# Interface edits in a minibinder against a bacterial DUF6876 domain-containing protein

Target sequence: MTDQQTQSLNGNQRNKLREQDLANFYGTEVWYRHPAFRTYLYTEGVQYVAEHGEAYWLLDKIFACHASVPKLSGEDFCSWELNKNAEGHGARLICTDGNYNELYSESILYTDFPLTSIKFYCVNNVLLLPTEY

Starting binder, 89 residues: SYSRYMQILNIGNVLLGYPYKYLKENDPPGEFDYKAFVEGFDKGLKKTVEKAKKNPEKKKYLKKLLKIEIKEAPPEIRKLLEKALKELN

This is the structural model for those sequences.
């Protein structure tokens, strides 16, 4: 009995996100369109992070920034990082260009995102993991 | 802009897009869909409130953010935020 869709209804999509899971994504065959910010797509790897890290809010936030922050509208490449603070429940969300210049930053008051940090690239309106670039 | 009050949803780790029907690449691209945004925000906020009721730390931070963002939210969003704050009291 091989991997069969009728018998394998619970893939890794229900498991809690782990750091090692990120290395499984080195490209994408499926792109997802954001239902409200419809200019933007995200990859299989990003969808996995959102689903298993309960981080769809982070995708929403990033795309809302791209849709509303003028400094981001002219950029071909953006790097997004969420870094949890060493103490407390807060985090820092930072967007840089390809040369490490800060384009946007915001203090996140509270998150229980399961990883200490996560990085995405937004390239030509597609949000992807660095390993998928 | 709408990015301003989005931090409220991160308190619950919930989401405009979930259980939003997420769309495949073959769905047509388009401009910002305000109806989809408001509907998704409403759903995400309800889930955030439910989670906050079960977690004192989340409740504390959520009430703080709601009080801040109600002041400047657009009318349709403001109504949703006010209902959420009332439900937490």
């Amino acid at each position: 009995m091989t991997d069969q869709q009728t018998q394998s209804l619970n893939g890794n999509q229900r498991n809690k996100l782990r750091e090692q899971d990120l290395a499984n994504f080195y490209g994408t065959e499926v792109w997802y369109r954001h239902p409200a910010f419809r200019t933007y797509l995200y990859t299989e790897g990003v969808q996995y992070v959102a689903e298993h890290g309960e981080a769809y809010w982070l995708l929403d936030k990033i795309f809302a920034c791209h849709a509303s922050v003028p400094k981001l509208s002219g950029e071909d490449f953006c790097s997004w990082e969420l870094n949890k603070n060493a103490e407390g429940h807060g985090a820092r969300l930072i967007c840089t260009d390809g040369n490490y210049n800060e384009l946007y930053s915001e203090s996140i008051l509270y998150t229980d995102f399961p990883l200490t940090s996560i990085k995405f690239y937004c390239v030509n309106n597609v949000l992807l993991l660095p390993t998928e670039y | 802009s709408y990015s301003r009050y989005m931090q409220i949803l991160n308190i619950g780790n919930v989401l405009l897009g979930y259980p939003y029907k997420y769309l495949k690449e073959n769905d047509p691209p388009g401009e910002f869909d305000y109806k989809a945004f408001v509907e998704g925000f409403d759903k995400g906020l309800k889930k955030t409130v439910e989670k906050a009721k079960k977690n004192p730390e989340k409740k504390k931070y959520l009430k703080k953010l709601l009080k801040i963002e109600i002041k400047e939210a657009p009318p349709e969003i403001r109504k949703l935020l006010e209902k959420a704050l009332k439900e937490l009291n």

The site spans the target's helical residues Tyr56, Trp57, Asp60 and Lys61, a strand and loop around Arg33, and the stretch from Glu106 to Asp112. The binder meets it with three helices and a long loop after helix 1. All structures and effects on binding are computed predictions, not measurements. Each trial is compared with the current lead, initially the starting design, and edited residues always belong to the binder.

## Trial 1: Asn10→Arg/Gly30→Gln

Asn10 in helix 1 rests against target Trp57, and loop residue Gly30 grazes target Arg38 and Thr39. The pair likely disfavors complex formation strongly and is dropped. No reliable binding mode emerges, so crowding by the longer side chains is only a possibility.

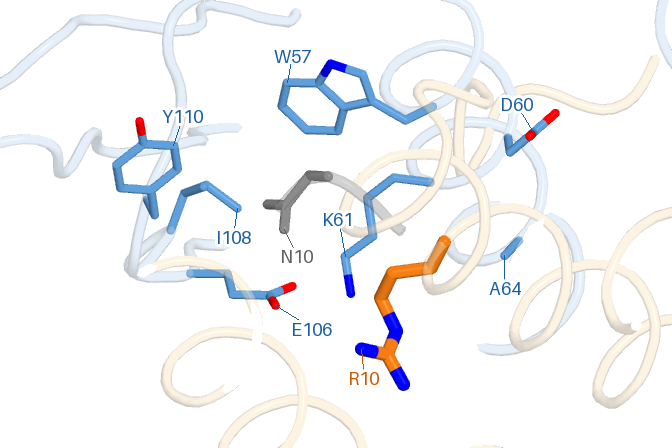
Asn10→Arg overlaid on the earlier pose, with the old side chain gray, the new one orange and target residues, including Trp57 and Lys61, blue. These views use one predicted model apiece and draw its polar contacts as dashes; the text follows the consensus of the predictions, so the two can differ.

## Trial 2: Ser3→Lys/Gly30→Trp

Ser3 in helix 1 contacts target Lys61, Ala64 and Cys65, while Gly30 lies beside target Arg38. Predicted affinity falls sharply, and the start remains the current lead. This variant also cannot be placed reliably. Losing Gly30 is the common factor, though neither trial isolates it.

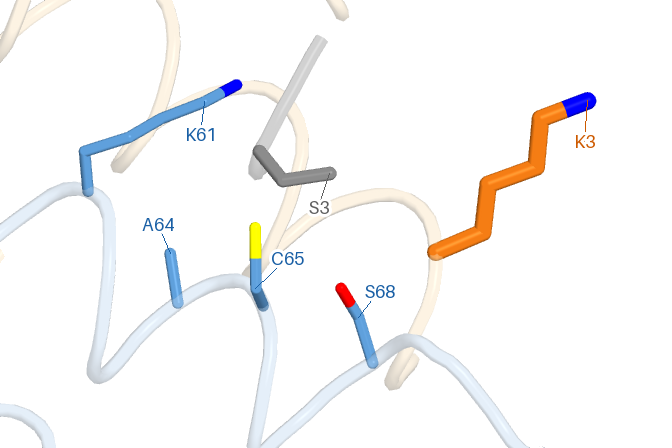
Ser3→Lys overlaid on the earlier pose, near target Lys61, Ala64 and Cys65.

## Trial 3: Gln7→Thr/Pro29→Tyr/Phe32→Tyr

Gln7 in helix 1 hydrogen-bonds to target Glu106 and the backbone of Ser107 and Leu109. In the loop, Pro29 meets target Arg33, and Phe32 meets target Ala36 and Phe37. With these edits we expect much looser binding, and none is kept. The complex is too uncertain to assign a cause, although threonine may be too short for glutamine's bonds.

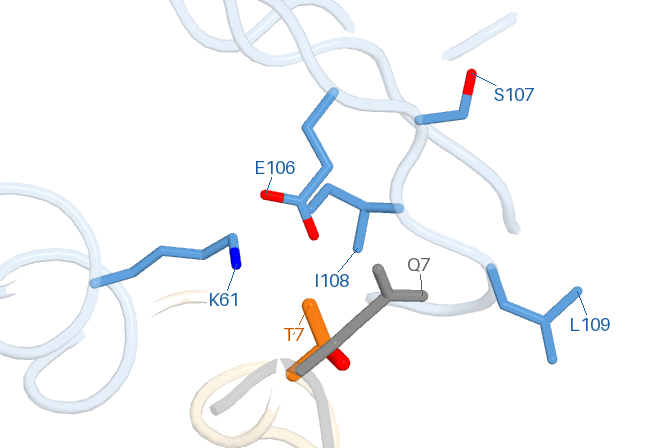
Gln7→Thr beside target Glu106, Ser107 and Leu109.

## Trial 4: Ser3→Glu/Leu15→Gly/Tyr22→Pro

Ser3 sits against target Ala64 and Cys65, while loop residues Leu15 and Tyr22 touch target Tyr56 and Tyr32, respectively. The combination likely favors complex formation strongly and becomes the current lead.

Glu3 adds a hydrogen bond to target Ser68, and Pro22 meets target Val30. Gly15 makes little contact, but its neighbor Val14 gains a backbone hydrogen bond with target Trp57. Flexible glycine and rigid proline may together help seat the loop, though the contributions are not separable.

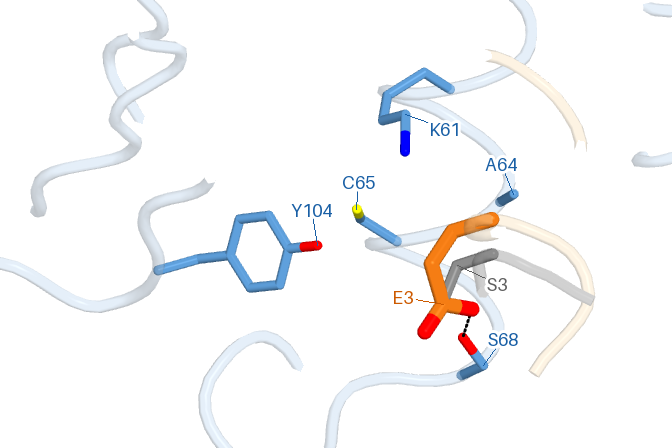
Ser3→Glu beside target Lys61, Ala64 and Ser68.

## Trial 5: Met6→Val/Gly30→Ile

Met6 in helix 1 lies across target Asp60 and Lys61, and Gly30 now bonds to the backbone of target Arg38 and Thr39. Computed affinity drops, so the current lead stands. Val6 instead meets target Phe37 and Ala64, while binder Glu3 loses contacts. Ile30 keeps the Arg38 bond but loses Thr39, perhaps because a branched residue cannot adopt glycine's backbone shape.

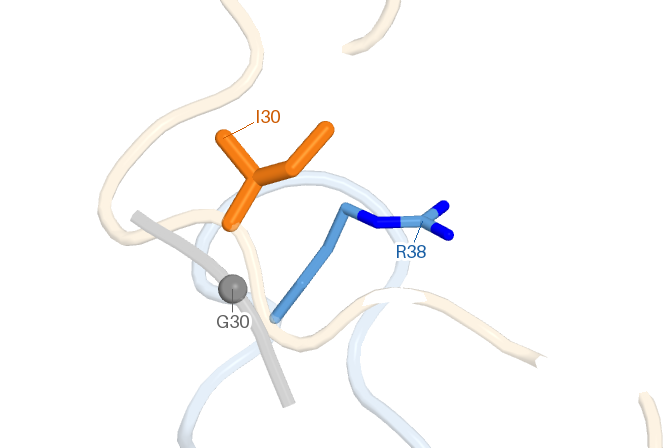
Gly30→Ile beside target Arg38.

## Trial 6: Ser1→Gln/Gly30→Lys

The terminal Ser1 brushes target Ser68, and Gly30 pairs with the target backbone at Arg38 and Thr39. The modelled result is looser binding, and the pair is dropped. Gln1 stays peripheral, whereas Lys30 loses the backbone bonds and brings positive charge near target Arg38. Repulsion may add to a general cost of replacing this glycine.

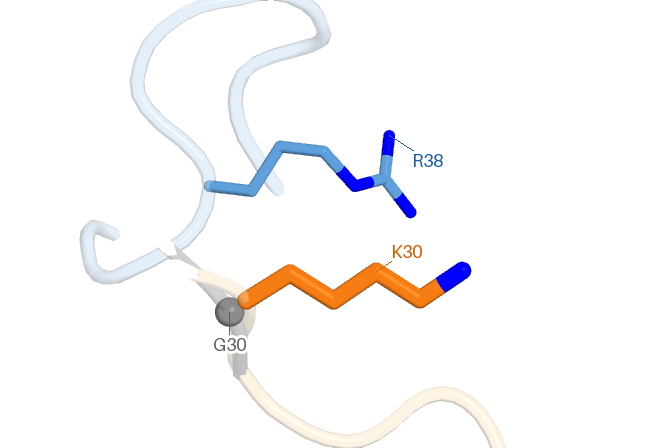
Gly30→Lys beside target Arg38.

## Trial 7: Val14→Leu/Tyr18→Gln

In the loop, Val14 bonds to the backbone of target Trp57. Tyr18 hydrogen-bonds to target His34 and Asp60 and nestles against Pro35 and Tyr56. These edits likely disfavor complex formation and are not kept. Both new residues make only glancing contact, and the binder shifts. Glutamine is polar but probably cannot fill the ring's space.

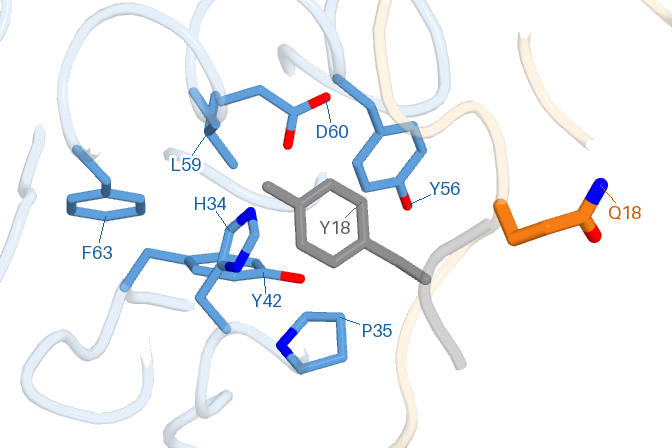
Tyr18→Gln among target His34, Pro35, Tyr56 and Asp60.

## Trial 8: Lys21→Trp/Glu57→Ser/Tyr61→Thr

Loop residue Lys21 skims target Tyr32. In helix 3, Glu57 grazes target His89, while Tyr61 covers target His89, Leu109 and Tyr110. Predicted affinity declines, leaving the current lead in place. Trp21 and Ser57 remain marginal, and Thr61 reaches only Tyr110, so the lost aromatic surface is a plausible cause.

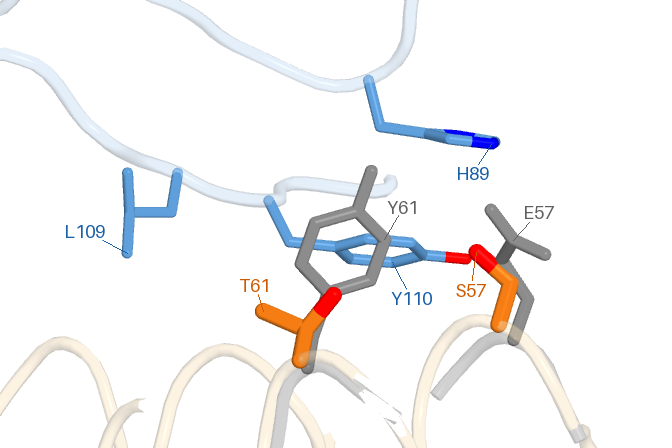
Tyr61→Thr/Glu57→Ser facing target His89, Leu109 and Tyr110.

## Trial 9: Leu16→Met/Pro29→Ser/Tyr61→Met

Loop residue Leu16 touches target Asp60 and bonds to it through its own backbone. Pro29 rests on target Arg33, and Tyr61 on the target's Leu109 patch. We expect weaker binding, and the set is discarded. Met16 preserves its contacts, but Ser29 largely releases Arg33 and Met61 retains only target Tyr110, making these two edits the likelier causes.

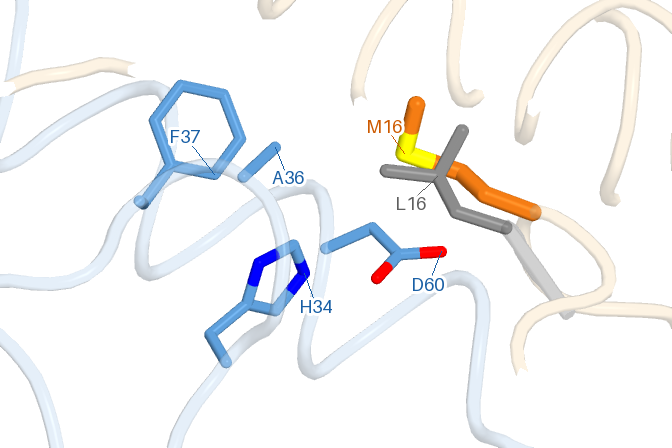
Leu16→Met near target His34, Phe37 and Asp60.

## Trial 10: Gly15→Gln/Leu16→Pro

Gly15 lies lightly against target Tyr56, Trp57 and Asp60, beside the bond from Leu16 to Asp60. The pair likely disfavors complex formation strongly and is dropped. Both new side chains touch target Tyr56, but the Asp60 bond disappears, as does the bond from binder Val14 to Trp57. Proline has no backbone NH to donate, and losing glycine may further distort the loop.

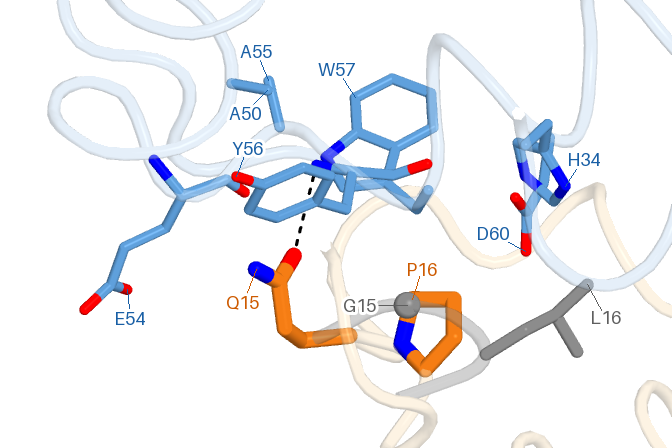
Leu16→Pro/Gly15→Gln near target Glu54, Tyr56, Trp57 and Asp60.

## Trial 11: Glu3→Gly/Leu16→Glu

Glu3 contacts target Lys61, Ala64, Cys65 and Ser68, and Leu16 sits on target Asp60. Computed affinity goes down, and the current lead holds. Gly3 retains only its backbone bond to Lys61. Glu16 keeps its backbone bond too, but places negative charge beside Asp60. Lost packing and repulsion could both contribute.

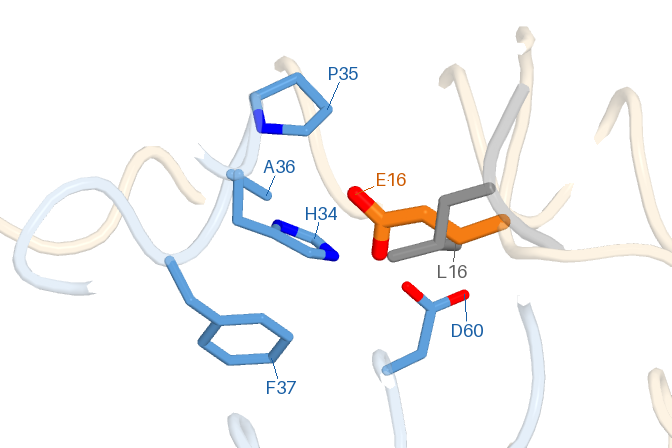
Leu16→Glu near target His34, Phe37 and Asp60.

## Trial 12: Tyr18→Val/Lys21→Arg/Asp27→Met

Tyr18 bridges target His34 and Asp60, Lys21 brushes target Tyr32, and loop residue Asp27 forms salt bridges with target Arg33 and Arg38. Binding is predicted to loosen, so the edits are not kept. Val18 and Arg21 find no lasting partner, and Met27 keeps only a backbone bond to Arg33. Removing either the ring or the charge could explain the decline.

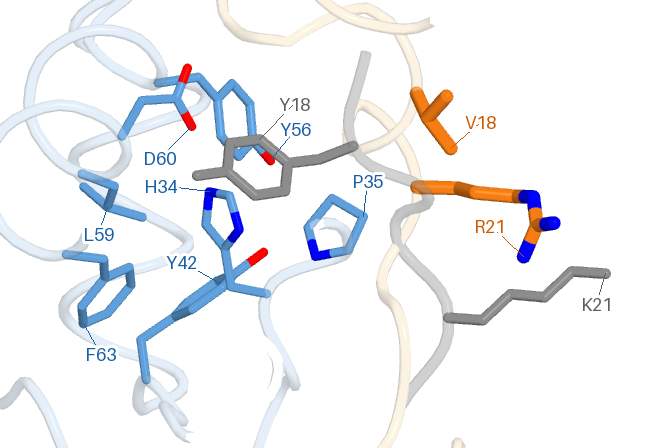
Tyr18→Val/Lys21→Arg with target His34, Tyr56 and Asp60.

## Trial 13: Asn13→His/Tyr18→Trp

Loop residue Asn13 touches target Glu54 and hydrogen-bonds to Asp112, while Tyr18 sits between target His34 and Asp60. The pair likely disfavors complex formation and is set aside. His13 bonds to both Glu54 and Asp112, yet Trp18 merely grazes target Pro35. Together with the glutamine and valine variants, this suggests that position 18 depends on tyrosine's particular shape and hydroxyl.

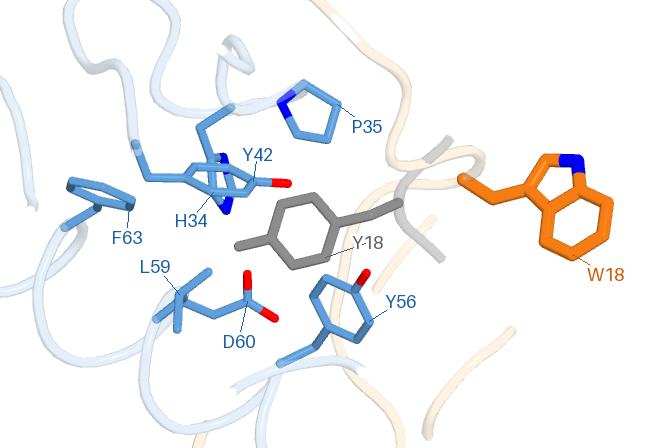
Tyr18→Trp among target His34, Pro35, Tyr56 and Asp60.

## Trial 14: Glu3→Ser/Gln7→Asn

Glu3 hydrogen-bonds to target Ser68, and Gln7 reaches the target stretch from Glu106 to Leu109. Predicted affinity rises, and this variant becomes the current lead. Ser3 keeps target Lys61 and Ala64, while Asn7 hydrogen-bonds to target Lys61 and Glu106. The shorter amide may fit this charged pair better, although it is not tested alone. The Ser68 bond appears dispensable.

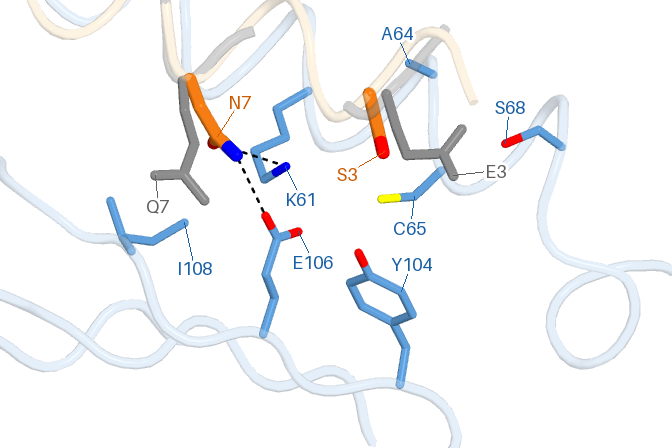
Glu3→Ser/Gln7→Asn near target Lys61, Ala64, Ser68 and Glu106.

## Trial 15: Tyr20→Ile/Lys58→Leu

Loop residue Tyr20 touches target Pro35 and Tyr56 and hydrogen-bonds to Asp60. Lys58 in helix 3 lies along target Tyr110 and forms a salt bridge with Asp112. We expect roughly steady binding, and the current lead is retained. Ile20 meets target Tyr32 and Tyr56, and Leu58 still covers Tyr110. The lost polar links may matter little, or be offset by new hydrogen bonds elsewhere.

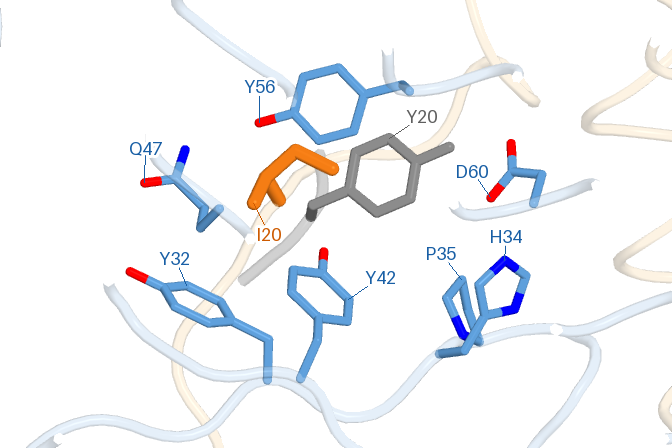
Tyr20→Ile near target Tyr32, Pro35, Tyr56 and Asp60.

## Trial 16: Asn7→Ser/Gly15→Lys/Ala36→Leu

Asn7 links target Lys61 and Glu106, Gly15 skims target Tyr56, and the binder's Ala36 in helix 2 touches the target's own Ala36. The set likely disfavors complex formation and is dropped. Ser7 bonds only to Lys61, and Leu36 has no stable contact. Lys15 meets Tyr56, but binder Val14 loses its bond to target Trp57, again suggesting that this bond benefits from an adjacent glycine.

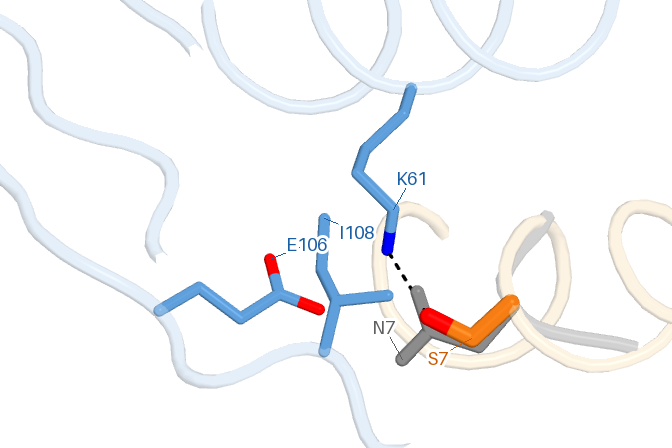
Asn7→Ser beside target Lys61, Glu106 and Ile108.

## Trial 17: Asn10→Lys/Ile11→Lys

In helix 1, Asn10 touches target Trp57 and hydrogen-bonds to Thr111 and the Tyr110 backbone, while Ile11 leans on target Tyr110. Computed affinity falls steeply, and the current lead stands. The binder shifts, with Lys10 against target Glu106 and Lys11 lacking a steady partner. Long, charged side chains probably fit poorly into this aromatic region.

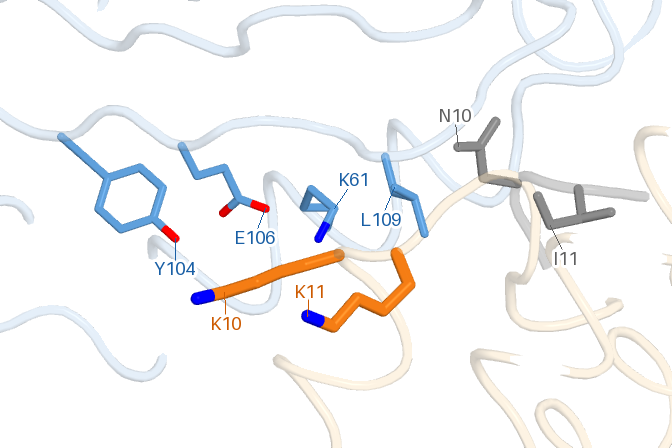
Asn10→Lys/Ile11→Lys, with the old binder overlaid on the new pose, near target Lys61, Glu106 and Leu109.

## Trial 18: Asn10→Ala/Tyr20→His

Asn10 contacts target Trp57, Tyr110 and Thr111, and Tyr20 contacts target Pro35, Tyr56 and Asp60. With these edits we expect tighter binding, and both are carried forward. Ala10 keeps only Trp57, and His20 only Tyr56, so the contacts do not explain the gain. A preference for a small residue at position 10 would fit the arginine and lysine results.

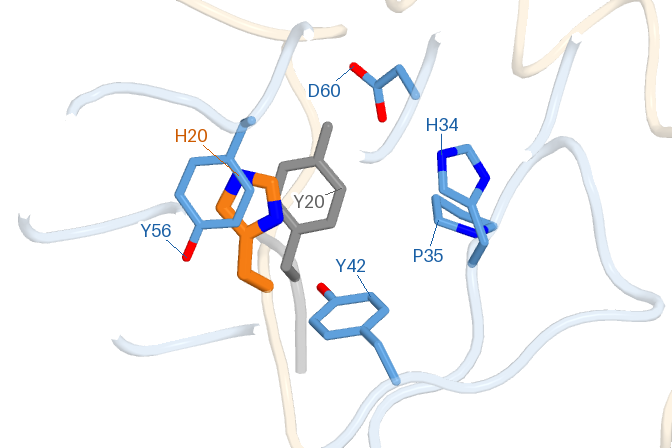
Tyr20→His near target Pro35, Tyr56 and Asp60.

## Final design: Gln7→Asn/Asn10→Ala/Leu15→Gly/Tyr20→His/Tyr22→Pro

The trial 18 variant is the best overall. It ranks far above the start, and its interface is predicted with confidence.

Final sequence: SYSRYMNILAIGNVGLGYPHKPLKENDPPGEFDYKAFVEGFDKGLKKTVEKAKKNPEKKKYLKKLLKIEIKEAPPEIRKLLEKALKELN

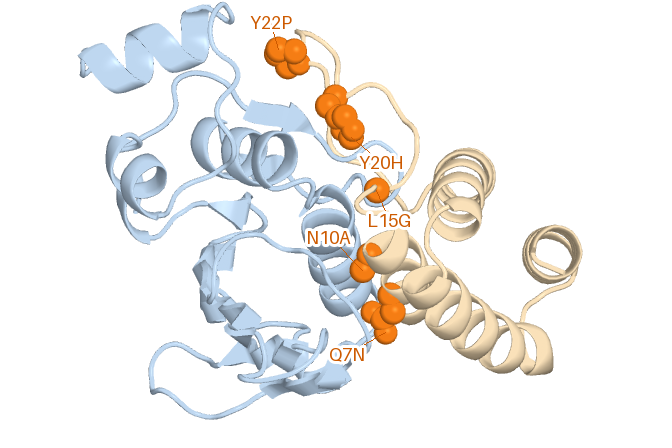
The final complex, with the target pale blue, the binder pale orange and side chains that differ from the start as orange spheres.

## What the target wants from a binder

Every trial combines edits, so preferences at single positions are inferences. In helix 1, the predictions favor a short amide at position 7 for target Lys61 and Glu106, a small residue at 10 against target Trp57, and nonpolar side chains at 6 and 11.

In the long loop, they favor glycine at 15 and 30, where the backbones of the two proteins approach and bond. They also favor Leu16 on target Asp60, Tyr18 between target His34 and Asp60, and an acid at 27 facing target Arg33 and Arg38. Prolines suit positions 22 and 29, while position 20 appears more tolerant. In helix 3, a broad aromatic side chain at 61 suits target Leu109 and Tyr110.

The predictions argue against long, positively charged residues at 10 and 11, proline at 16, bulk in place of either glycine, and like charges beside target Arg38 or Asp60.